# Interface replacements in a minibinder against a DUF4123 protein

The target was a DUF4123 domain-containing protein from Xenorhabdus bovienii, possibly represented by a single domain.

Target sequence: MTEEMMTETSTSWQTWLNKSNDAPVFFILNSLAQPNPVDQFYHNDWVEQAFPLYSGTPMHKMLKQSPWLVQAKSHGLFQIGEMLDKHALSDNSWGWAYRSSTSWQEQLVHWQHRQLVMMNGEQVLFRIMDARVFGAMLPAFTPSDWSLMLSPVT

Starting binder sequence: SEEEARIQVMLIHQEFLTLAFDSEDDPDAVVKYTREFARKILAQNSAEFAEGSVRMLKKLIKNFDNPAVRKEIRKTIKQFEDLIKKLKSQ

This is the structural model for those sequences.
């Protein structure tokens, strides 16, 4: 079913992460952000599942720069919300979050496919982890755009 | 194809937004990038893509206080609205 995204805007992270009626929470994390949010999630034992999106793709040589798909442990969501509301991930390109009821494997395959797209006969990298840019693009999305780009989220 | 056109426009948006946010302290650069963005969207000659670009720009303008940047964004919105009117009247 259609799920929802969290960006930096009008709702606190605590409010969004701790809604009572919710599909699992997933994060797209930018491992190049300082501090590195992937390290923060692992250090605090908040990771249910995680995978670097460049692994097993043509971008595999760039693995250290990969965005990560991370499913958060439900019992860690309160502490994650506190960290995010306190701006402890001070680099505003650290990532973003969404909820989805689709399977982990479906989401992983989807994001791996969407990060490399063809334009004018060339492969071009779609930088899904840059929440400033990705969030600013969303007002332009039609239902067709949403379905094309965000099928796991919808 | 239609899917290819949608992806191309998304990449045009991504390129512009990345450059604009990375150059926030250089208003002349942002004005230049806005003009280039306008050229690329107008070249699509599509009411739908111009309409989406207007929605994006109306939200984006709130991120910029510099008068020259805001003026260029408004000019670009007007150019897209004029194209939309032209295409829908044919």
């Amino acid at each position: 079913m259609t799920e929802e995204m969290m960006t930096e805007t009008s709702t606190s992270w605590q409010t969004w992460l701790n809604k009572s009626n919710d599909a699992p929470v997933f994060f797209i994390l930018n491992s190049l952000a300082q501090p590195n949010p992937v390290d923060q999630f692992y250090h605090n034992d908040w990771v249910e599942q995680a995978f670097p999106l460049y692994s097993g793709t043509p971008m595999h040589k760039m693995l250290k720069q990969s965005p990560w798909l991370v499913q958060a442990k439900s019992h860690g969501l309160f502490q994650i919300g506190e960290m995010l509301d306190k701006h402890a991930l001070s680099d505003n390109s650290w990532g973003w979050a969404y909820r989805s009821s689709t399977s982990w494997q479906e989401q992983l395959v989807h994001w791996q496919h969407r990060q490399l797209v063809m334009m004018n006969g060339e492969q071009v990298l779609f930088r899904i982890m840059d929440a400033r840019v990705f969030g600013a693009m969303l007002p332009a999305f039609t239902p067709s755009d949403w379905s094309l780009m965000l099928s796991p989220v919808t | 194809s239609e899917e290819e056109a949608r992806i191309q426009v998304m990449l045009i948006h991504q390129e512009f937004l990345t450059l604009a946010f990375d150059s926030e302290d250089d208003p002349d650069a942002v004005v230049k990038y806005t003009r280039e963005f306008a050229r690329k969207i107008l070249a699509q000659n599509s009411a739908e893509f111009a309409e989406g670009s207007v929605r994006m720009l109306k939200k984006l303008i709130k991120n910029f206080d510099n008068p020259a940047v805001r003026k260029e964004i408004r000019k670009t919105i007007k150019q897209f609205e004029d194209l939309i009117k032209k295409l829908k009247s044919q």

All structures and binding outcomes described here were computed, and none came from experiment.

## Backbone contacts and the ends of helix 1

The first candidate introduced Q14→D + R55→E into the starting binder, which served as the parent (the best design so far). Q14, in binder helix 1, had hydrogen-bonded to the backbone of target L125 and R127, and R55, in helix 3, to that of target P139 and A140. Predicted engagement of the target waned sharply. No reliable bound arrangement emerged. Carboxylates cannot donate hydrogen bonds to backbone carbonyls, which may have mattered at either site.

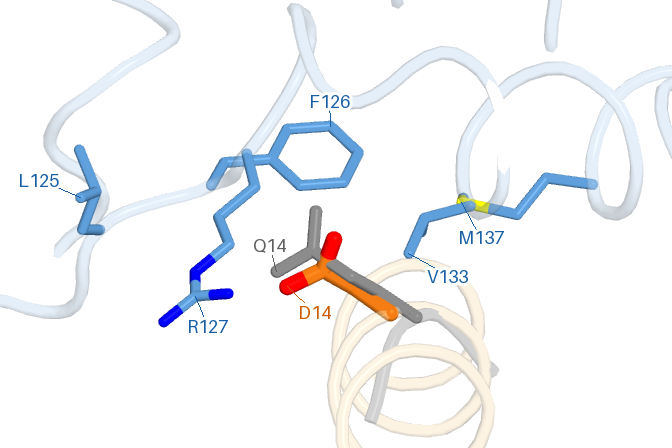
Binder Q14→D near target L125, F126 and R127, with the old side chain gray, the new one orange and target residues blue. These views use one predicted model apiece and draw its polar contacts as dashes; the text goes by what most predictions agree on, which may be fewer bonds.

In E3→K + D22→N, binder E3 had rested against target L148, and D22 had formed a salt bridge with target R132. With this pair, the binder's modelled hold loosened. K3 still met L148, while N22 had no persistent contact. The lost bridge or a positive charge near target R114 might have been responsible.

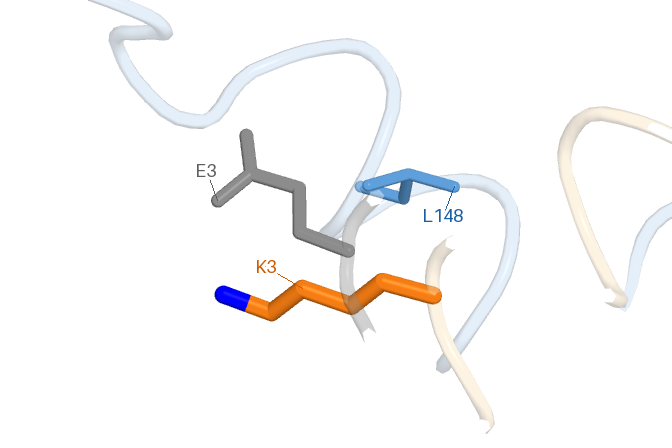
Binder E3→K beside target L148.

F21→P replaced a helix 1 ring that lay against target R132, V133 and A136. The variant was expected to bind far more weakly than the parent. P21 made no lasting contact, and binder L17 lost target V133. Proline lacks a backbone amide hydrogen and probably disturbed the helix.

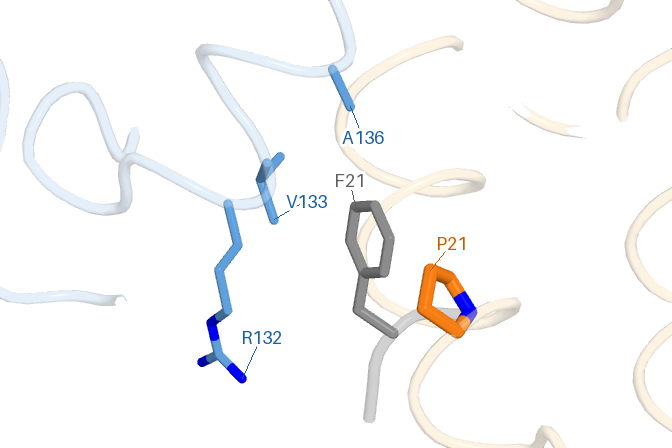
Binder F21→P beside target R132, V133 and A136.

F21→L exchanged the same ring for a branched hydrocarbon. Where this replacement was made, predicted affinity was roughly preserved. L21 reached only target R132, suggesting that the ring's full coverage was dispensable when a helix-compatible hydrophobic residue took its place.

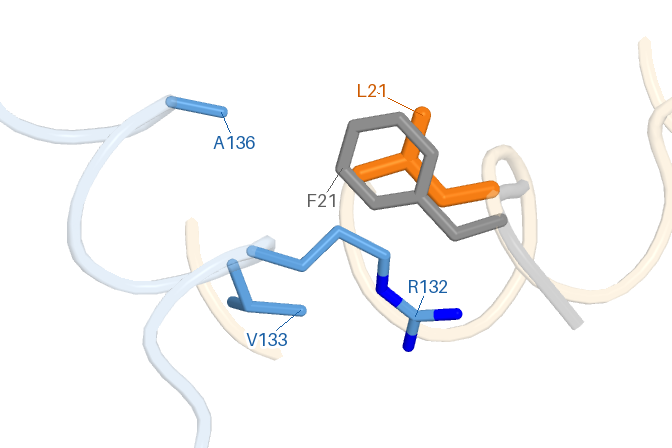
Binder F21→L beside target R132, V133 and A136.

## The middle of helix 1 and its neighbors

I7→L altered a binder residue that leaned on target V117. As long as it was included, the binder was predicted to outbind the parent by a wide margin. L7 retained V117 and added target L148, while binder E3 gained a salt bridge to target R114. Branching farther from the backbone probably let leucine fit this hydrophobic patch better. This candidate became the parent.

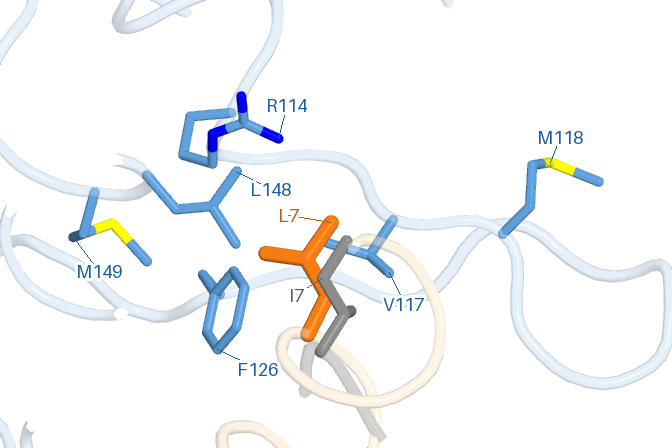
Binder I7→L among target R114, V117, F126 and L148.

In L17→Q + E48→D, binder L17 had covered target V133, A136 and M137, while E48, in helix 3, had touched target T142. Carrying both replacements, the binder bound far worse than the parent in the predictions. Q17 kept only A136, hydrogen-bonding to its backbone, and D48 scarcely reached T142. The hydrogen bond may have been poor compensation for lost nonpolar packing, although neither replacement was tested alone.

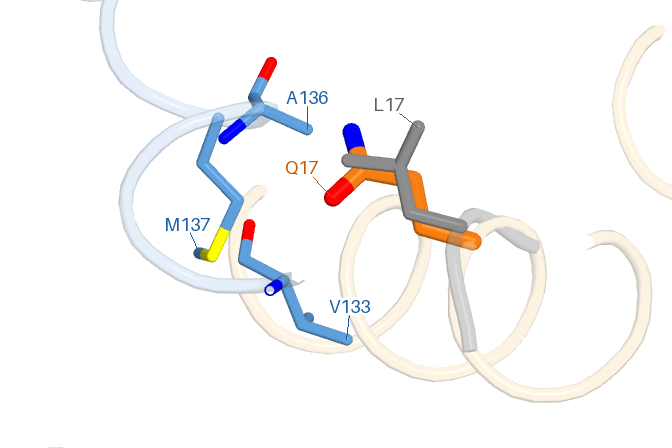
Binder L17→Q beside target V133, A136 and M137.

Q8→K + L11→A changed adjacent positions on the binder's helical surface. Q8 had contacted target M119, and L11 had met target V117, M119, V124 and F126. Computed engagement of the target intensified. K8 only grazed M119 and A11 kept only F126, while binder Q14 gained target M137. A smaller residue at 11 may have let the helix settle differently, but the contacts did not clearly explain the gain. Both replacements passed into the new parent.

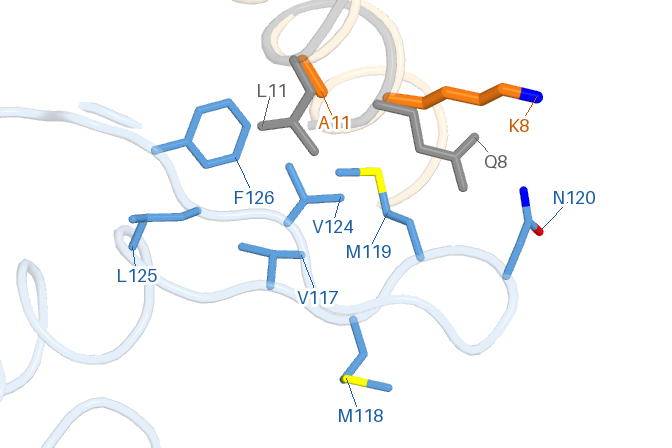
Binder Q8→K + L11→A near target V117, M119, V124 and F126.

In L7→Q + T18→P, binder L7 had by now nestled against target F126 and L148, whereas T18 had only brushed target V133. With this pair, the predicted hold loosened greatly. Q7 left both partners and barely reached target M118, while P18 contacted target R127 and V133. A polar group in the hydrophobic patch and a proline within the helix were both plausible causes.

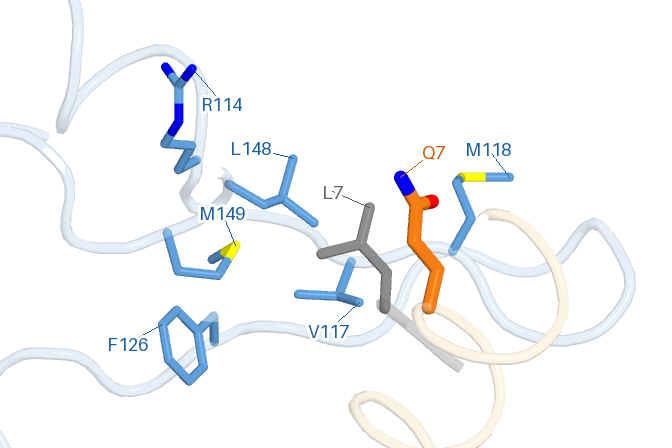
Binder L7→Q near target M118, F126 and L148.

## The surface around target R132

D22→Y removed the binder carboxylate that paired with target R132. The variant was expected to bind about on par with the parent, which was retained. Y22 hydrogen-bonded to target D130, and binder E24 took up a salt bridge with R132, perhaps offsetting the loss.

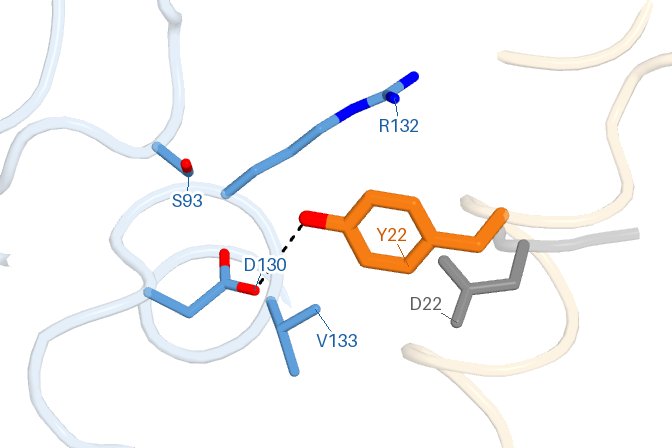
Binder D22→Y near target D130 and R132.

A11→D + F21→K placed charges where binder A11 had touched target F126 and F21 had covered target R132, V133 and A136. Where these replacements were made, predicted affinity fell steeply. D11 lay against target V124 and F126, and K21 only skimmed R132 and A136. Pressing a carboxylate against nonpolar groups was probably costly, as might have been setting lysine beside arginine.

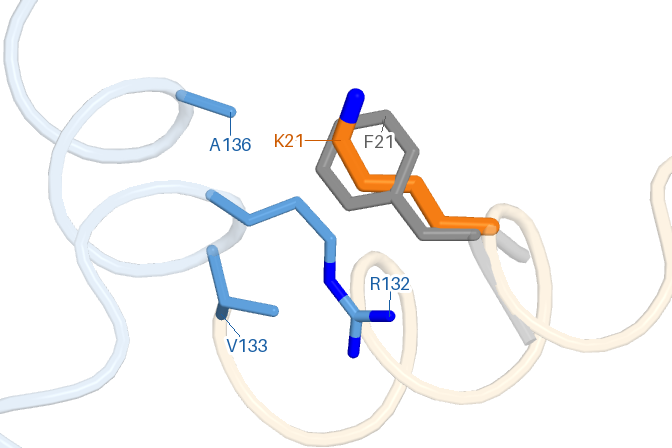
Binder F21→K beside target R132, V133 and A136.

## Charged contacts and the rim of the site

E3→W + R6→Q altered the start of binder helix 1. E3 had paired with target R114 and touched L148, while R6 had paired with target D145, hydrogen-bonded to T142 and met S144 and L148. As long as both were included, the binder was predicted to fall far short of the parent. W3 lay against target R114 and L148, and Q6 against F141 and D145. This packing apparently could not make up for the lost salt bridges and hydrogen bond.

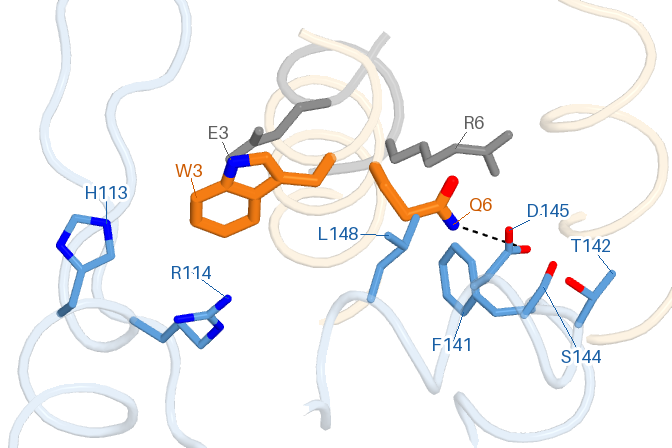
Binder E3→W + R6→Q near target R114, F141, D145 and L148.

E3→L + K59→R changed the same binder glutamate together with a helix 3 lysine that rested on target P139. Carrying these replacements, the binder was computed to bind worse than the parent. L3 kept target L148 but lost the bridge to R114, while R59 still met P139. Since position 59 retained both charge and contact, the missing glutamate seemed the likelier cause.

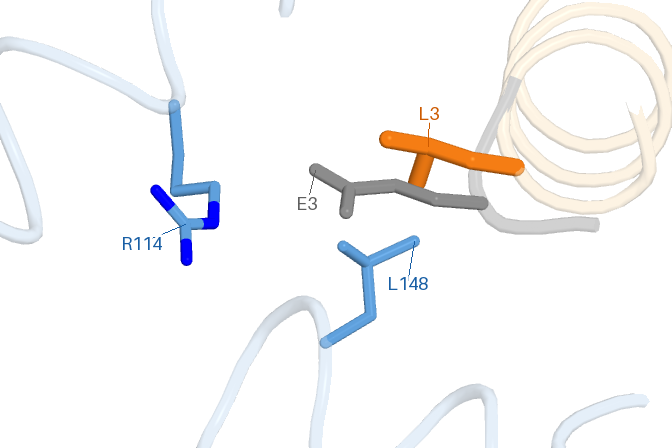
Binder E3→L beside target R114 and L148.

T18→I enlarged a binder residue that had only marginal contact with target V133. Predicted engagement persisted essentially unchanged, and the parent was kept. I18 met target R127 and V133, but binder Q14 lost V133, so the packing may merely have been redistributed.

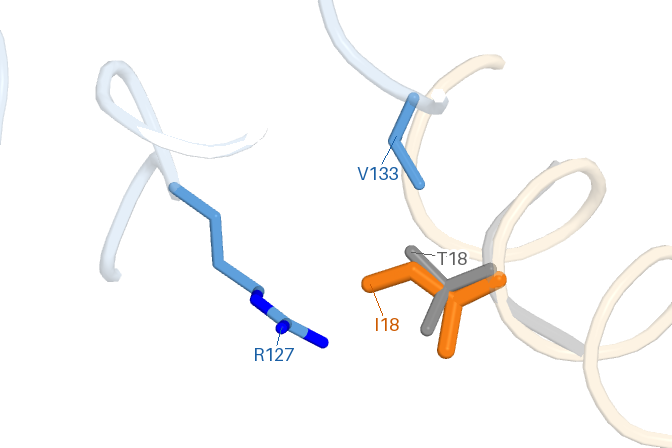
Binder T18→I beside target R127 and V133.

## Helix 3 and the patch around target A136

In K8→V + R55→G, binder K8 had grazed target M119, and R55 had lain over target P139, hydrogen-bonding to its backbone and that of A140. With this pair, the modelled hold loosened. V8 made fuller contact with M119, but G55 hardly touched P139. Loss of the arginine's hydrogen bonds, or glycine's low helix propensity, may have outweighed the added packing.

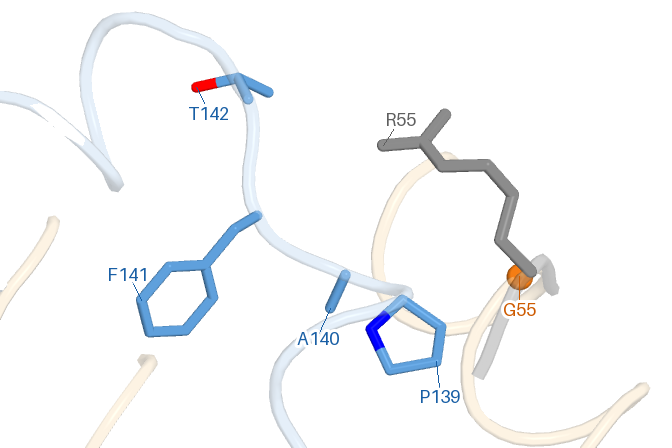
Binder R55→G beside target P139 and A140.

G52→Q added a side chain where binder helix 3 passed close to target P139 and A140 with little contact. The variant was expected to bind much more weakly than the parent. Q52 met A140 and hydrogen-bonded to target D145, but binder Q14, F21 and E48 lost target M137, A136 and T142, respectively. The added bulk probably displaced the binder from its seat.

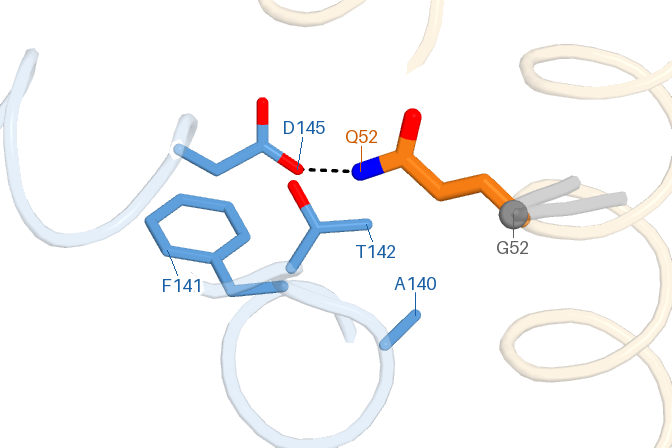
Binder G52→Q near target A140, T142 and D145.

F21→E + R55→M replaced the binder ring over target R132, V133 and A136 and the arginine bonded to the backbone of target P139 and A140. Where both were made, predicted affinity slipped. E21 formed a salt bridge with R132, but binder D22 lost its own, and the new carboxylate approached the like-charged target D130. M55 made no hydrogen bonds and barely reached P139. Either site could have accounted for the decline.

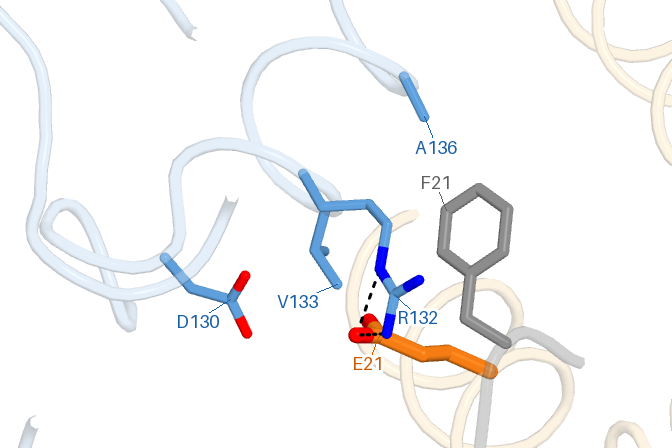
Binder F21→E near target D130, R132, V133 and A136.

F21→Y added a hydroxyl to the binder ring over target R132, V133 and A136. As long as it was included, the binder was predicted to track the parent closely. Y21 kept all of these partners, suggesting that the hydroxyl was accommodated without benefit. It was not carried forward.

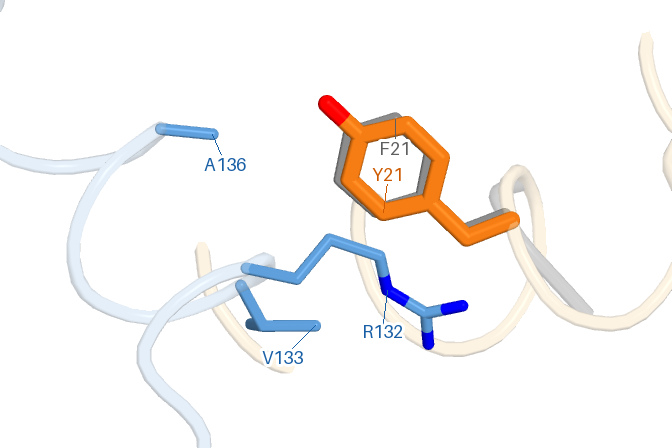
Binder F21→Y beside target R132, V133 and A136.

## The interface as a whole

The best design carried I7→L + Q8→K + L11→A. It had a confidently modelled interface and was predicted to bind far better than the starting binder.

Final binder sequence: SEEEARLKVMAIHQEFLTLAFDSEDDPDAVVKYTREFARKILAQNSAEFAEGSVRMLKKLIKNFDNPAVRKEIRKTIKQFEDLIKKLKSQ

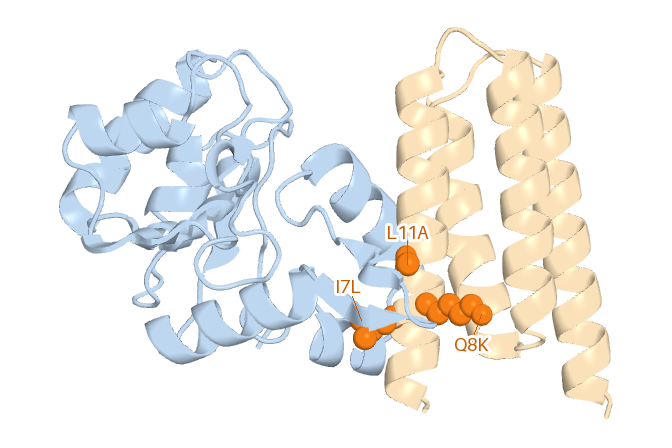
The final complex, with the target pale blue, the binder pale orange and side chains that differ from the start as orange spheres.

The predictions favored a hydrophobic face on binder helix 1. Leucine at 7, against target F126 and L148, gave the clearest gain, and alanine at 11 was favored together with lysine at 8. Binder L17 covered target V133, A136 and M137, and position 21 accepted phenylalanine, tyrosine or leucine. Binder M10 contacted target F126, M137, F141 and M149 but was never varied.

Around this face, the predictions favored keeping binder E3 and R6, paired with target R114 and D145, and Q14 and R55, bonded to the target backbone, although these positions were changed only in pairs. Binder positions 18 and 22 tolerated isoleucine and tyrosine, respectively, while position 52 appeared to need to stay small. The computed results argued against proline within helix 1 and, from paired replacements only, against polar or charged side chains at binder positions 7, 11, 17 and 21.